# Shaping a minibinder for an NPC2-like protein

Our target was NPC intracellular cholesterol transporter 2-like, from Lineus longissimus: MKALIPVLLALVAFDSGMSTPFMDCGSQAGKVESVDIATPGGRQGFLVRGEKATLTVVFTSYSQSKTAVGILKGNVSVWVLFTLSNPDACTQGVTCPMSKGTRYTFKTSVNIYQEYPPIRVEFQLQLKDDNYKDIICVRFPSEIM

We started from this 65-residue, three-helix minibinder: QERARRLTAQFIKQFKERNPEAFDVPPSRLSVDGQLDELFSRLKSKEDHEKFLREFFKYIGENLQ

The site ran along target residues V76 to S85, a largely hydrophobic strand with flanking loops, and took in a nearby loop bearing Y113, E115, Y116 and P117. The binder met it mainly with helix 3. As we go, residues numbered up to 65 are the binder's, and higher ones are the target's. Every structure and binding outcome here was predicted, and none was measured. Each mutant was compared with the best design so far, which I'll call the baseline.

## 1. R5D, D33F, R54Y and Q65V

Computationally, the mutant carrying R5D, D33F, R54Y and Q65V bound far less favorably than the baseline. It could not be placed reliably on the target. R54, in helix 3, had lain against target Y113 and formed a salt bridge with E115. Tyrosine cannot supply that charge, though any of the four changes could have contributed.

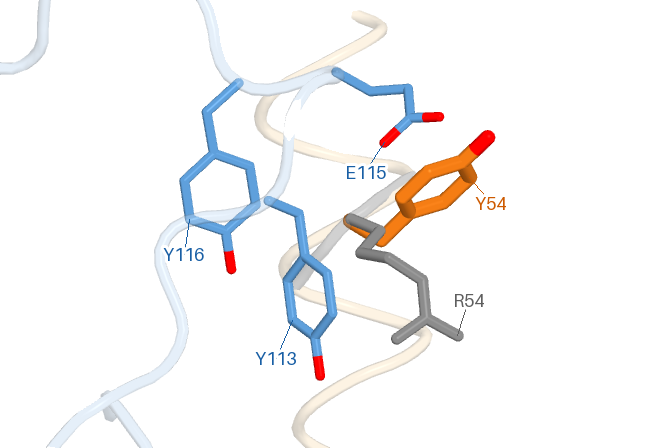
R54Y near target Y113, E115 and Y116, with the old side chain gray, the new one orange and target residues blue. In every panel, a dashed line is a polar contact in that particular model; a bond that most other predictions lack is treated as absent in the text.

## 2. R5L, E50L, L53I and K58N

Once R5L, E50L, L53I and K58N were in the sequence, predicted affinity was much lower, and no dependable pose emerged. Leucine could not reproduce the hydrogen bonds from E50 to target T83 and Y113. But the other three positions had touched the target too, so the cause stayed open.

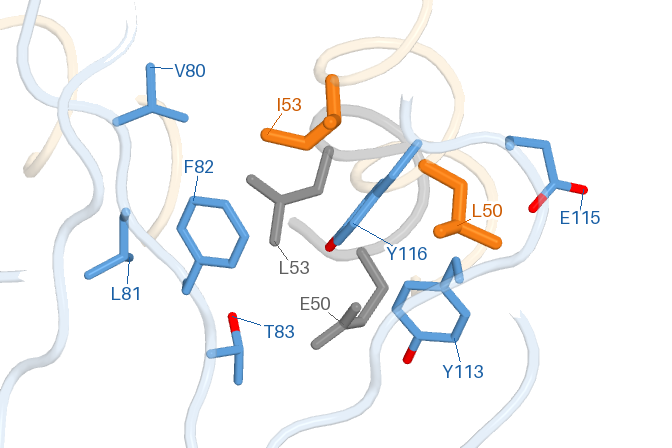
L53I and E50L, with target residues including F82, T83 and Y113.

## 3. R3E, G34E, D37V and S41K

With R3E, G34E, D37V and S41K, the baseline was outperformed as a predicted binder. In helix 2, D37 had only grazed target K73, and S41 had made no lasting contact. Now V37 and K41 both rested on target L81, while positions 3 and 34 remained uninvolved. Covering that leucine plausibly helped, although no change was tested alone. All four were carried forward.

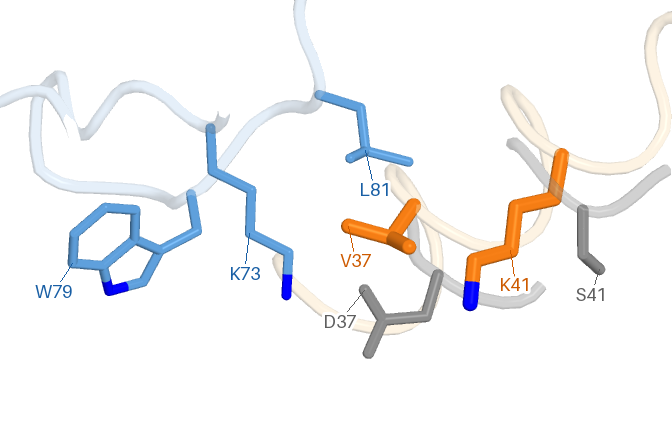
D37V and S41K beside target K73, W79 and L81.

## 4. H49Q

In the calculations, the binder carrying H49Q bound more favorably than the baseline. By this stage H49, in helix 3, only brushed target T83, whereas glutamine formed a hydrogen bond with it. The flexible amide may have reached the threonine more easily than the ring could. This became the baseline.

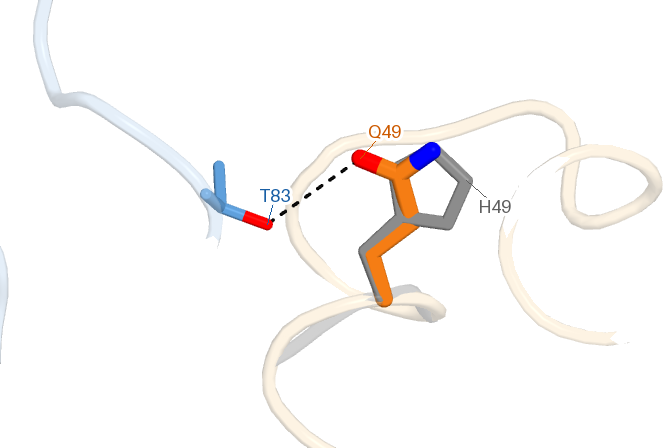
H49Q next to target T83.

## 5. Q49Y

Once Q49Y was in place, expected affinity fell sharply. Glutamine had hydrogen-bonded to target T83, and with tyrosine there was no convincing complex. The larger ring was perhaps too bulky so close to the strand.

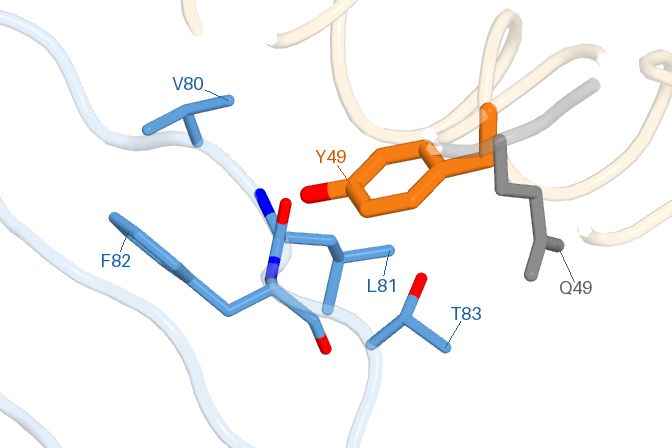
Q49Y laid onto the earlier design's pose, near target V80, L81, F82 and T83.

## 6. F40M and F57E

Against F40M and F57E, the baseline remained by far the better predicted binder. The mutant lacked a trustworthy pose. F40 had covered target L81, F82 and T83, and F57 had nestled among V76, V80, F82, Y116 and P117. I suspect the charge placed in that hydrophobic cluster, but the two changes were not separated.

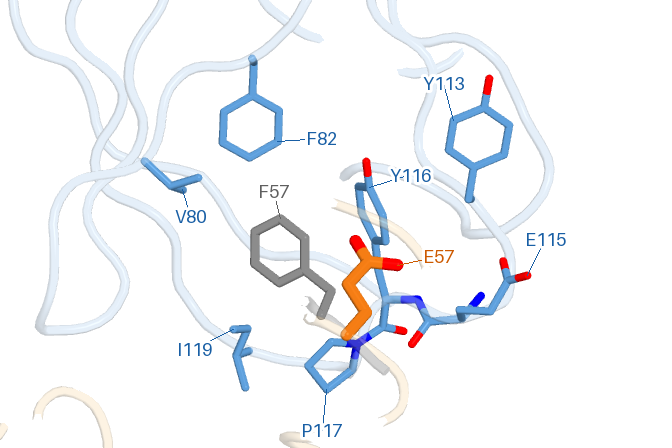
F57E overlaid on the earlier pose, with target residues including F82, Y116 and P117.

## 7. V32G and E50D

As modelled, the mutant with V32G and E50D bound much less favorably than the baseline. The shorter D50 kept the hydrogen bond to target Y113 but no longer reached T83, and loop position 32 lost its faint contact with V78. This pair alone could not tell us which mattered.

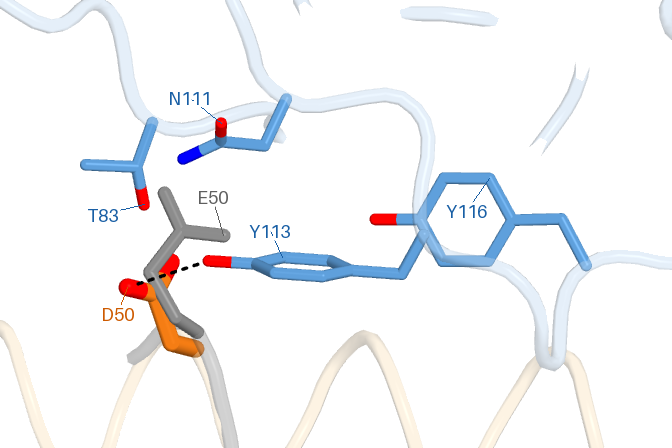
E50D with target T83, N111, Y113 and Y116.

## 8. A4Y, D33F, F40L and E50F

With A4Y, D33F, F40L and E50F in the sequence, computed affinity was far lower, and the binder's placement was uncertain. D33, in the loop, had leaned on target V78 and W79, and E50 had hydrogen-bonded to Y113. The new aromatic rings may have crowded the interface, though none could be singled out.

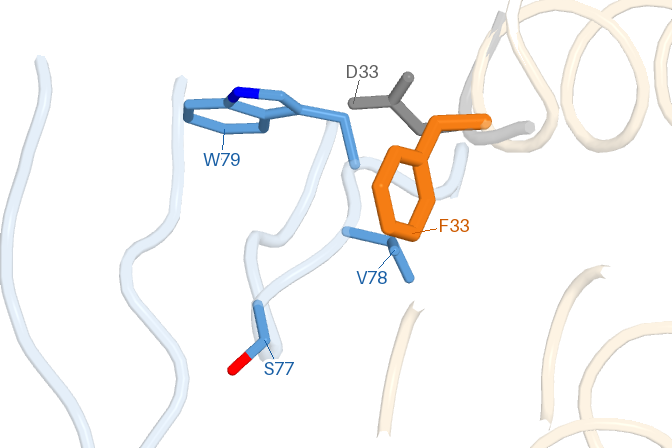
D33F superimposed on the earlier pose, beside target S77, V78 and W79.

## 9. V32G

When V32G went ahead alone, the baseline was predicted to be much the better binder. Valine had scarcely touched target V78, and contacts elsewhere were both gained and lost, so they explained little. Glycine may have made the loop too flexible. Notice that this change could account for the seventh mutant without any harm from E50D.

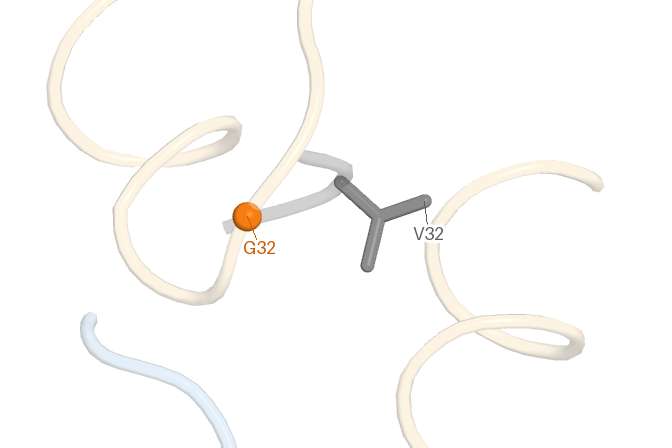
V32G, with the old binder laid onto the new pose and no target residue close enough to draw.

## 10. Q1D

Computationally, the binder carrying Q1D bound comparably to the baseline. Either residue at this chain end merely skimmed target S77, which probably left little to gain or lose. The baseline kept Q1.

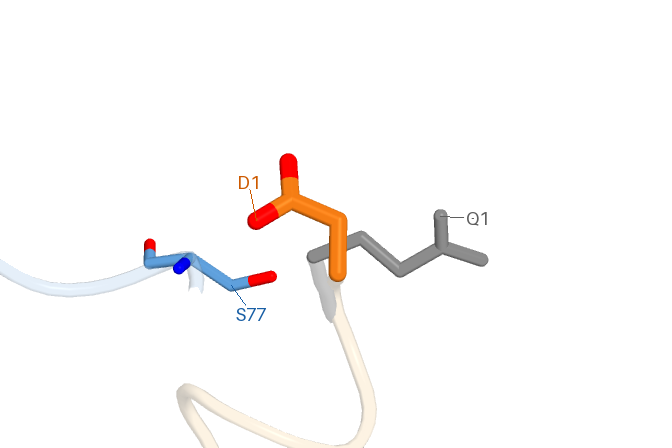
Q1D near target S77.

## 11. R5N

Once R5N was introduced, predicted affinity was lower. From helix 1, the long arginine had rested against target V78, which asparagine hardly reached. That lost packing might have contributed, and a new hydrogen bond from binder Q1 to the backbone of target S77 evidently did not compensate.

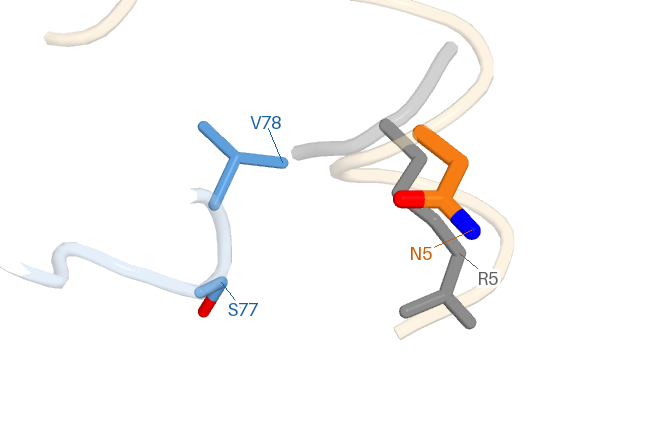
R5N beside target S77 and V78.

## 12. K16I and F40A

With K16I and F40A, the mutant outperformed the baseline in predicted binding. F40 had spanned target L81, F82 and T83, while alanine touched only L81. However, binder V37 gained target W79 and V80, and K46 regained a hydrogen bond to the L84 backbone, even as D33 and K41 lost packing. A smaller residue may have let helix 2 settle differently. Position 16 made no stable target contact but could have affected the fold. Both changes were kept.

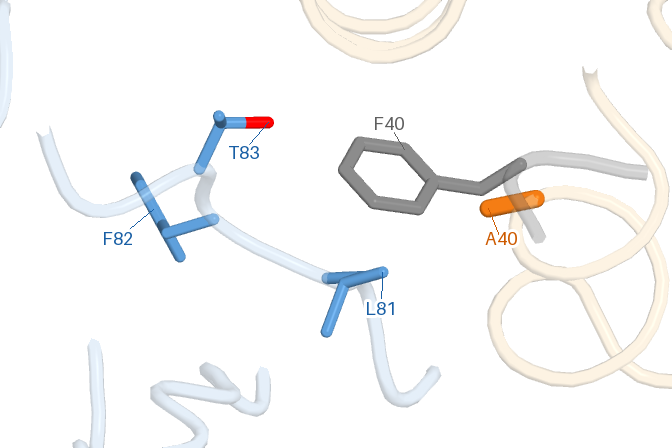
F40A with target L81, F82 and T83.

## 13. F56Y

In the model, the F56Y mutant bound about as well as the baseline. This helix 3 ring stayed on target V80 but left V78, while binder Q49, whose hold on T83 had loosened, hydrogen-bonded to it again. The shifts may have cancelled out, and F56 stayed.

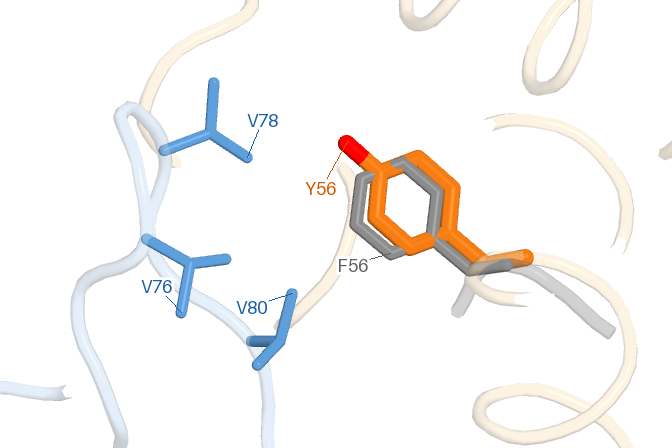
F56Y near target V76, V78 and V80.

## 14. R5N and L64Y

Once R5N and L64Y were both present, expected affinity dropped steeply, with no credible bound arrangement. Neither R5 nor L64, at the end of helix 3, consistently touched the target in this baseline, so the contacts offered no explanation.

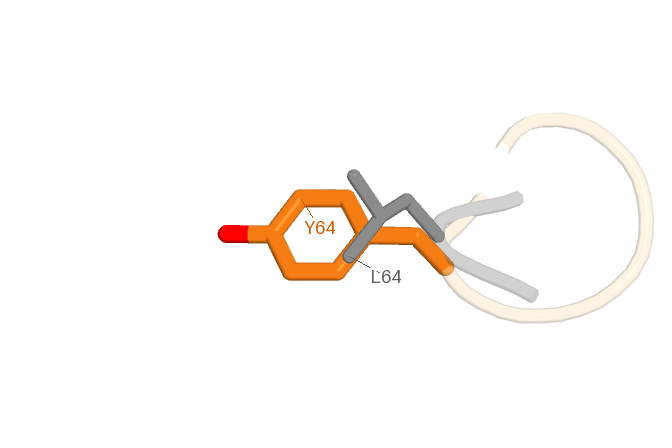
L64Y laid onto the earlier pose, with no target residue near enough to show.

## 15. Q49L, E50V, L53V and F57L

With Q49L, E50V, L53V and F57L, the baseline was matched as a predicted binder. L49 met target L81, and V50 lay against T83 and Y113 without glutamate's hydrogen bonds. V53 still touched V80 and F82, and L57 still touched F82 and Y116. Hydrophobic packing apparently sufficed along helix 3 in this combination, but the changes were not adopted.

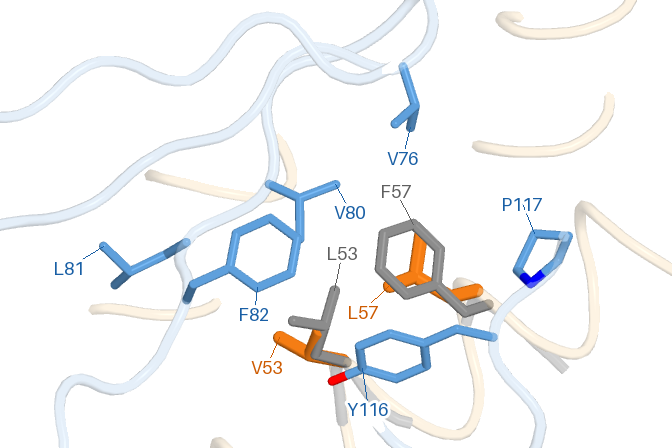
F57L and L53V, with target residues including V80, F82 and Y116.

## 16. T8N, A40L, K46R and E50M

By computation, the mutant carrying T8N, A40L, K46R and E50M bound far less favorably than the baseline. Its pose was unresolved. K46 had hydrogen-bonded to the backbone of target L84 and S85, and E50 to N111 and Y113. Disturbing those bonds, or adding bulk at position 40 beside L81, could have been costly, but the effects were entangled.

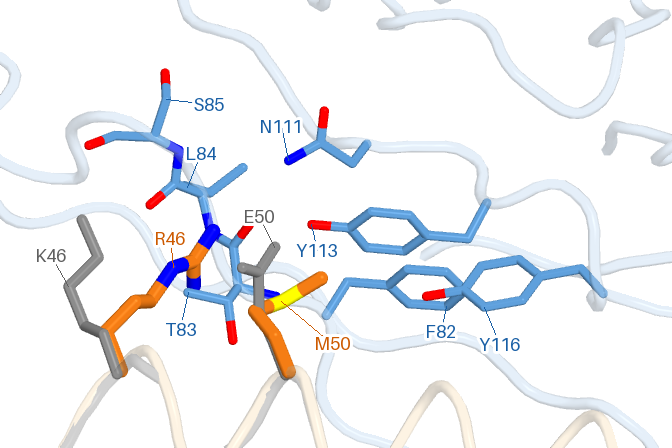
K46R and E50M overlaid on the earlier pose, with target residues including L84, S85, N111 and Y113.

## 17. R5N

With R5N alone on the current baseline, predicted affinity was much lower, and no reliable complex formed. So the fourteenth mutant's loss need not have involved L64Y. Because R5 had no persistent target contact here, packing on V78 could not be the whole story. Arginine may instead have supported the binder's fold, since asparagine suits helices less well.

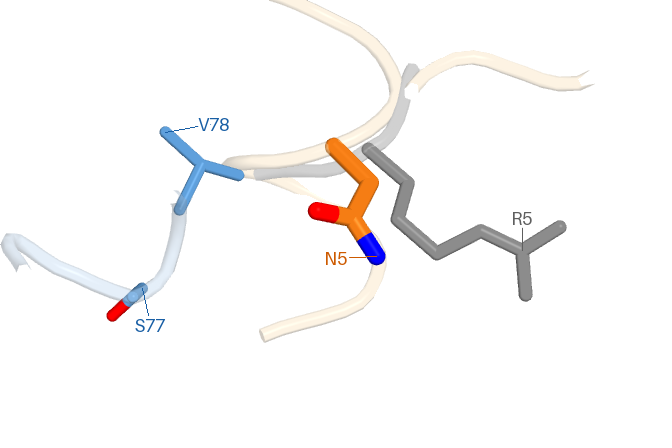
R5N superimposed on the earlier pose, near target S77 and V78.

## 18. L36F, V37M, A40D and Q49H

Against L36F, V37M, A40D and Q49H, the baseline was the far stronger modelled binder. F36 still met target V78 and V80, and H49 lay on L81. But M37 lost valine's contacts with K73, W79, V80 and L81, and D40 brought a charge near L81 while hardly touching it. A weaker grip by helix 2 seemed likely, though no single change was isolated.

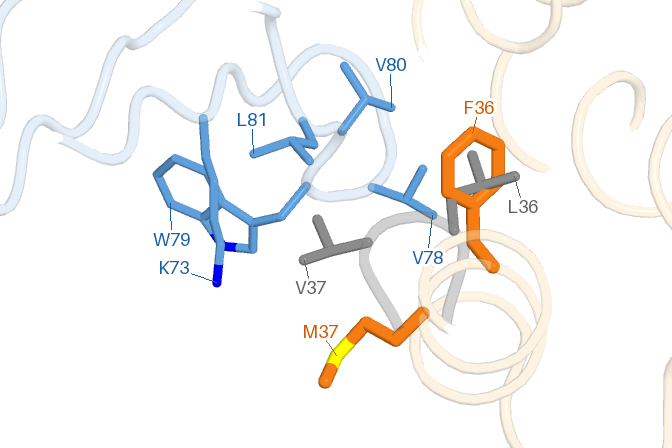
L36F and V37M with target K73, V78, W79, V80 and L81.

## 19. R18E

Computationally, the binder carrying R18E bound on a par with the baseline. Neither residue at this helix 1 position engaged the target, which probably explains why reversing the charge mattered so little. R18 was retained.

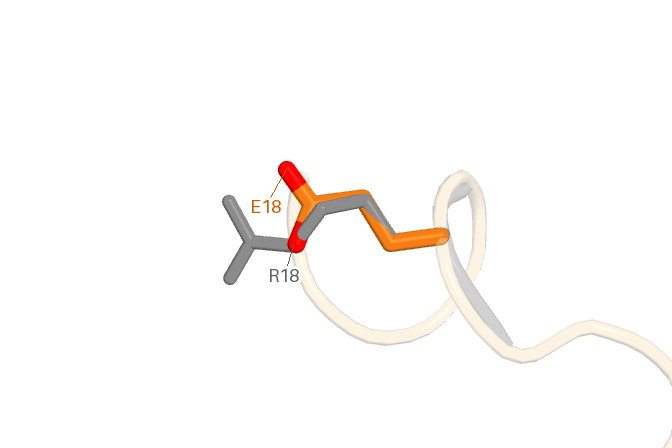
R18E, with no target residue close enough to appear.

## What the predictions favored

The best design was the twelfth mutant, carrying R3E, K16I, G34E, D37V, F40A, S41K and H49Q. It was predicted to bind far better than the start, with a confidently modelled interface.

Here is its sequence: QEEARRLTAQFIKQFIERNPEAFDVPPSRLSVDEQLVELAKRLKSKEDQEKFLREFFKYIGENLQ

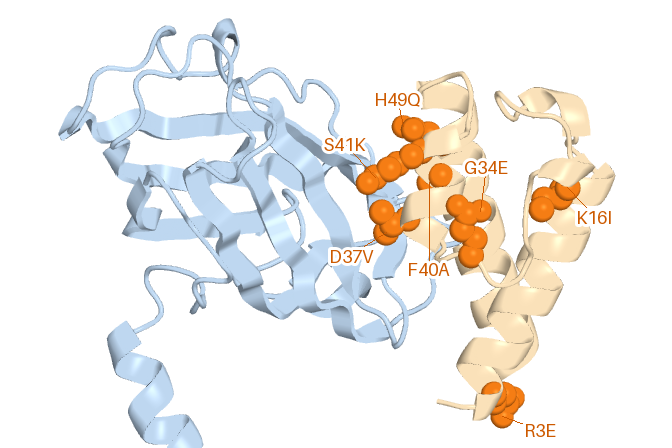
The whole final complex, with the target pale blue, the binder pale orange and side chains that differ from the start as orange spheres.

So what did this target want? The predictions favored compact hydrophobic residues on helix 2, with L36, V37 and A40 covering target V78 to L81, although V37 and A40 each arrived with other changes. On helix 3 they favored nonpolar side chains, with L53, F56, F57 and I60 over the patch around target V80, F82, Y116 and P117. Tyrosine was tolerated at 56, as were smaller hydrophobic residues at 53 and 57 in one combination.

Around that core, K46 bonded to the target backbone at L84 and S85, E50 bonded to N111 and Y113, and positively charged R54 paired with E115. Glutamine beat histidine at 49, though leucine there and valine at 50 held level within a group of changes.

The predictions argued most directly against tyrosine at 49, glycine at 32 and asparagine at 5. Less directly, they argued against negative charge at 40 or 57, where the binder faced hydrophobic surface. And they favored keeping R5 and V32, which mattered even with little or no contact with the target.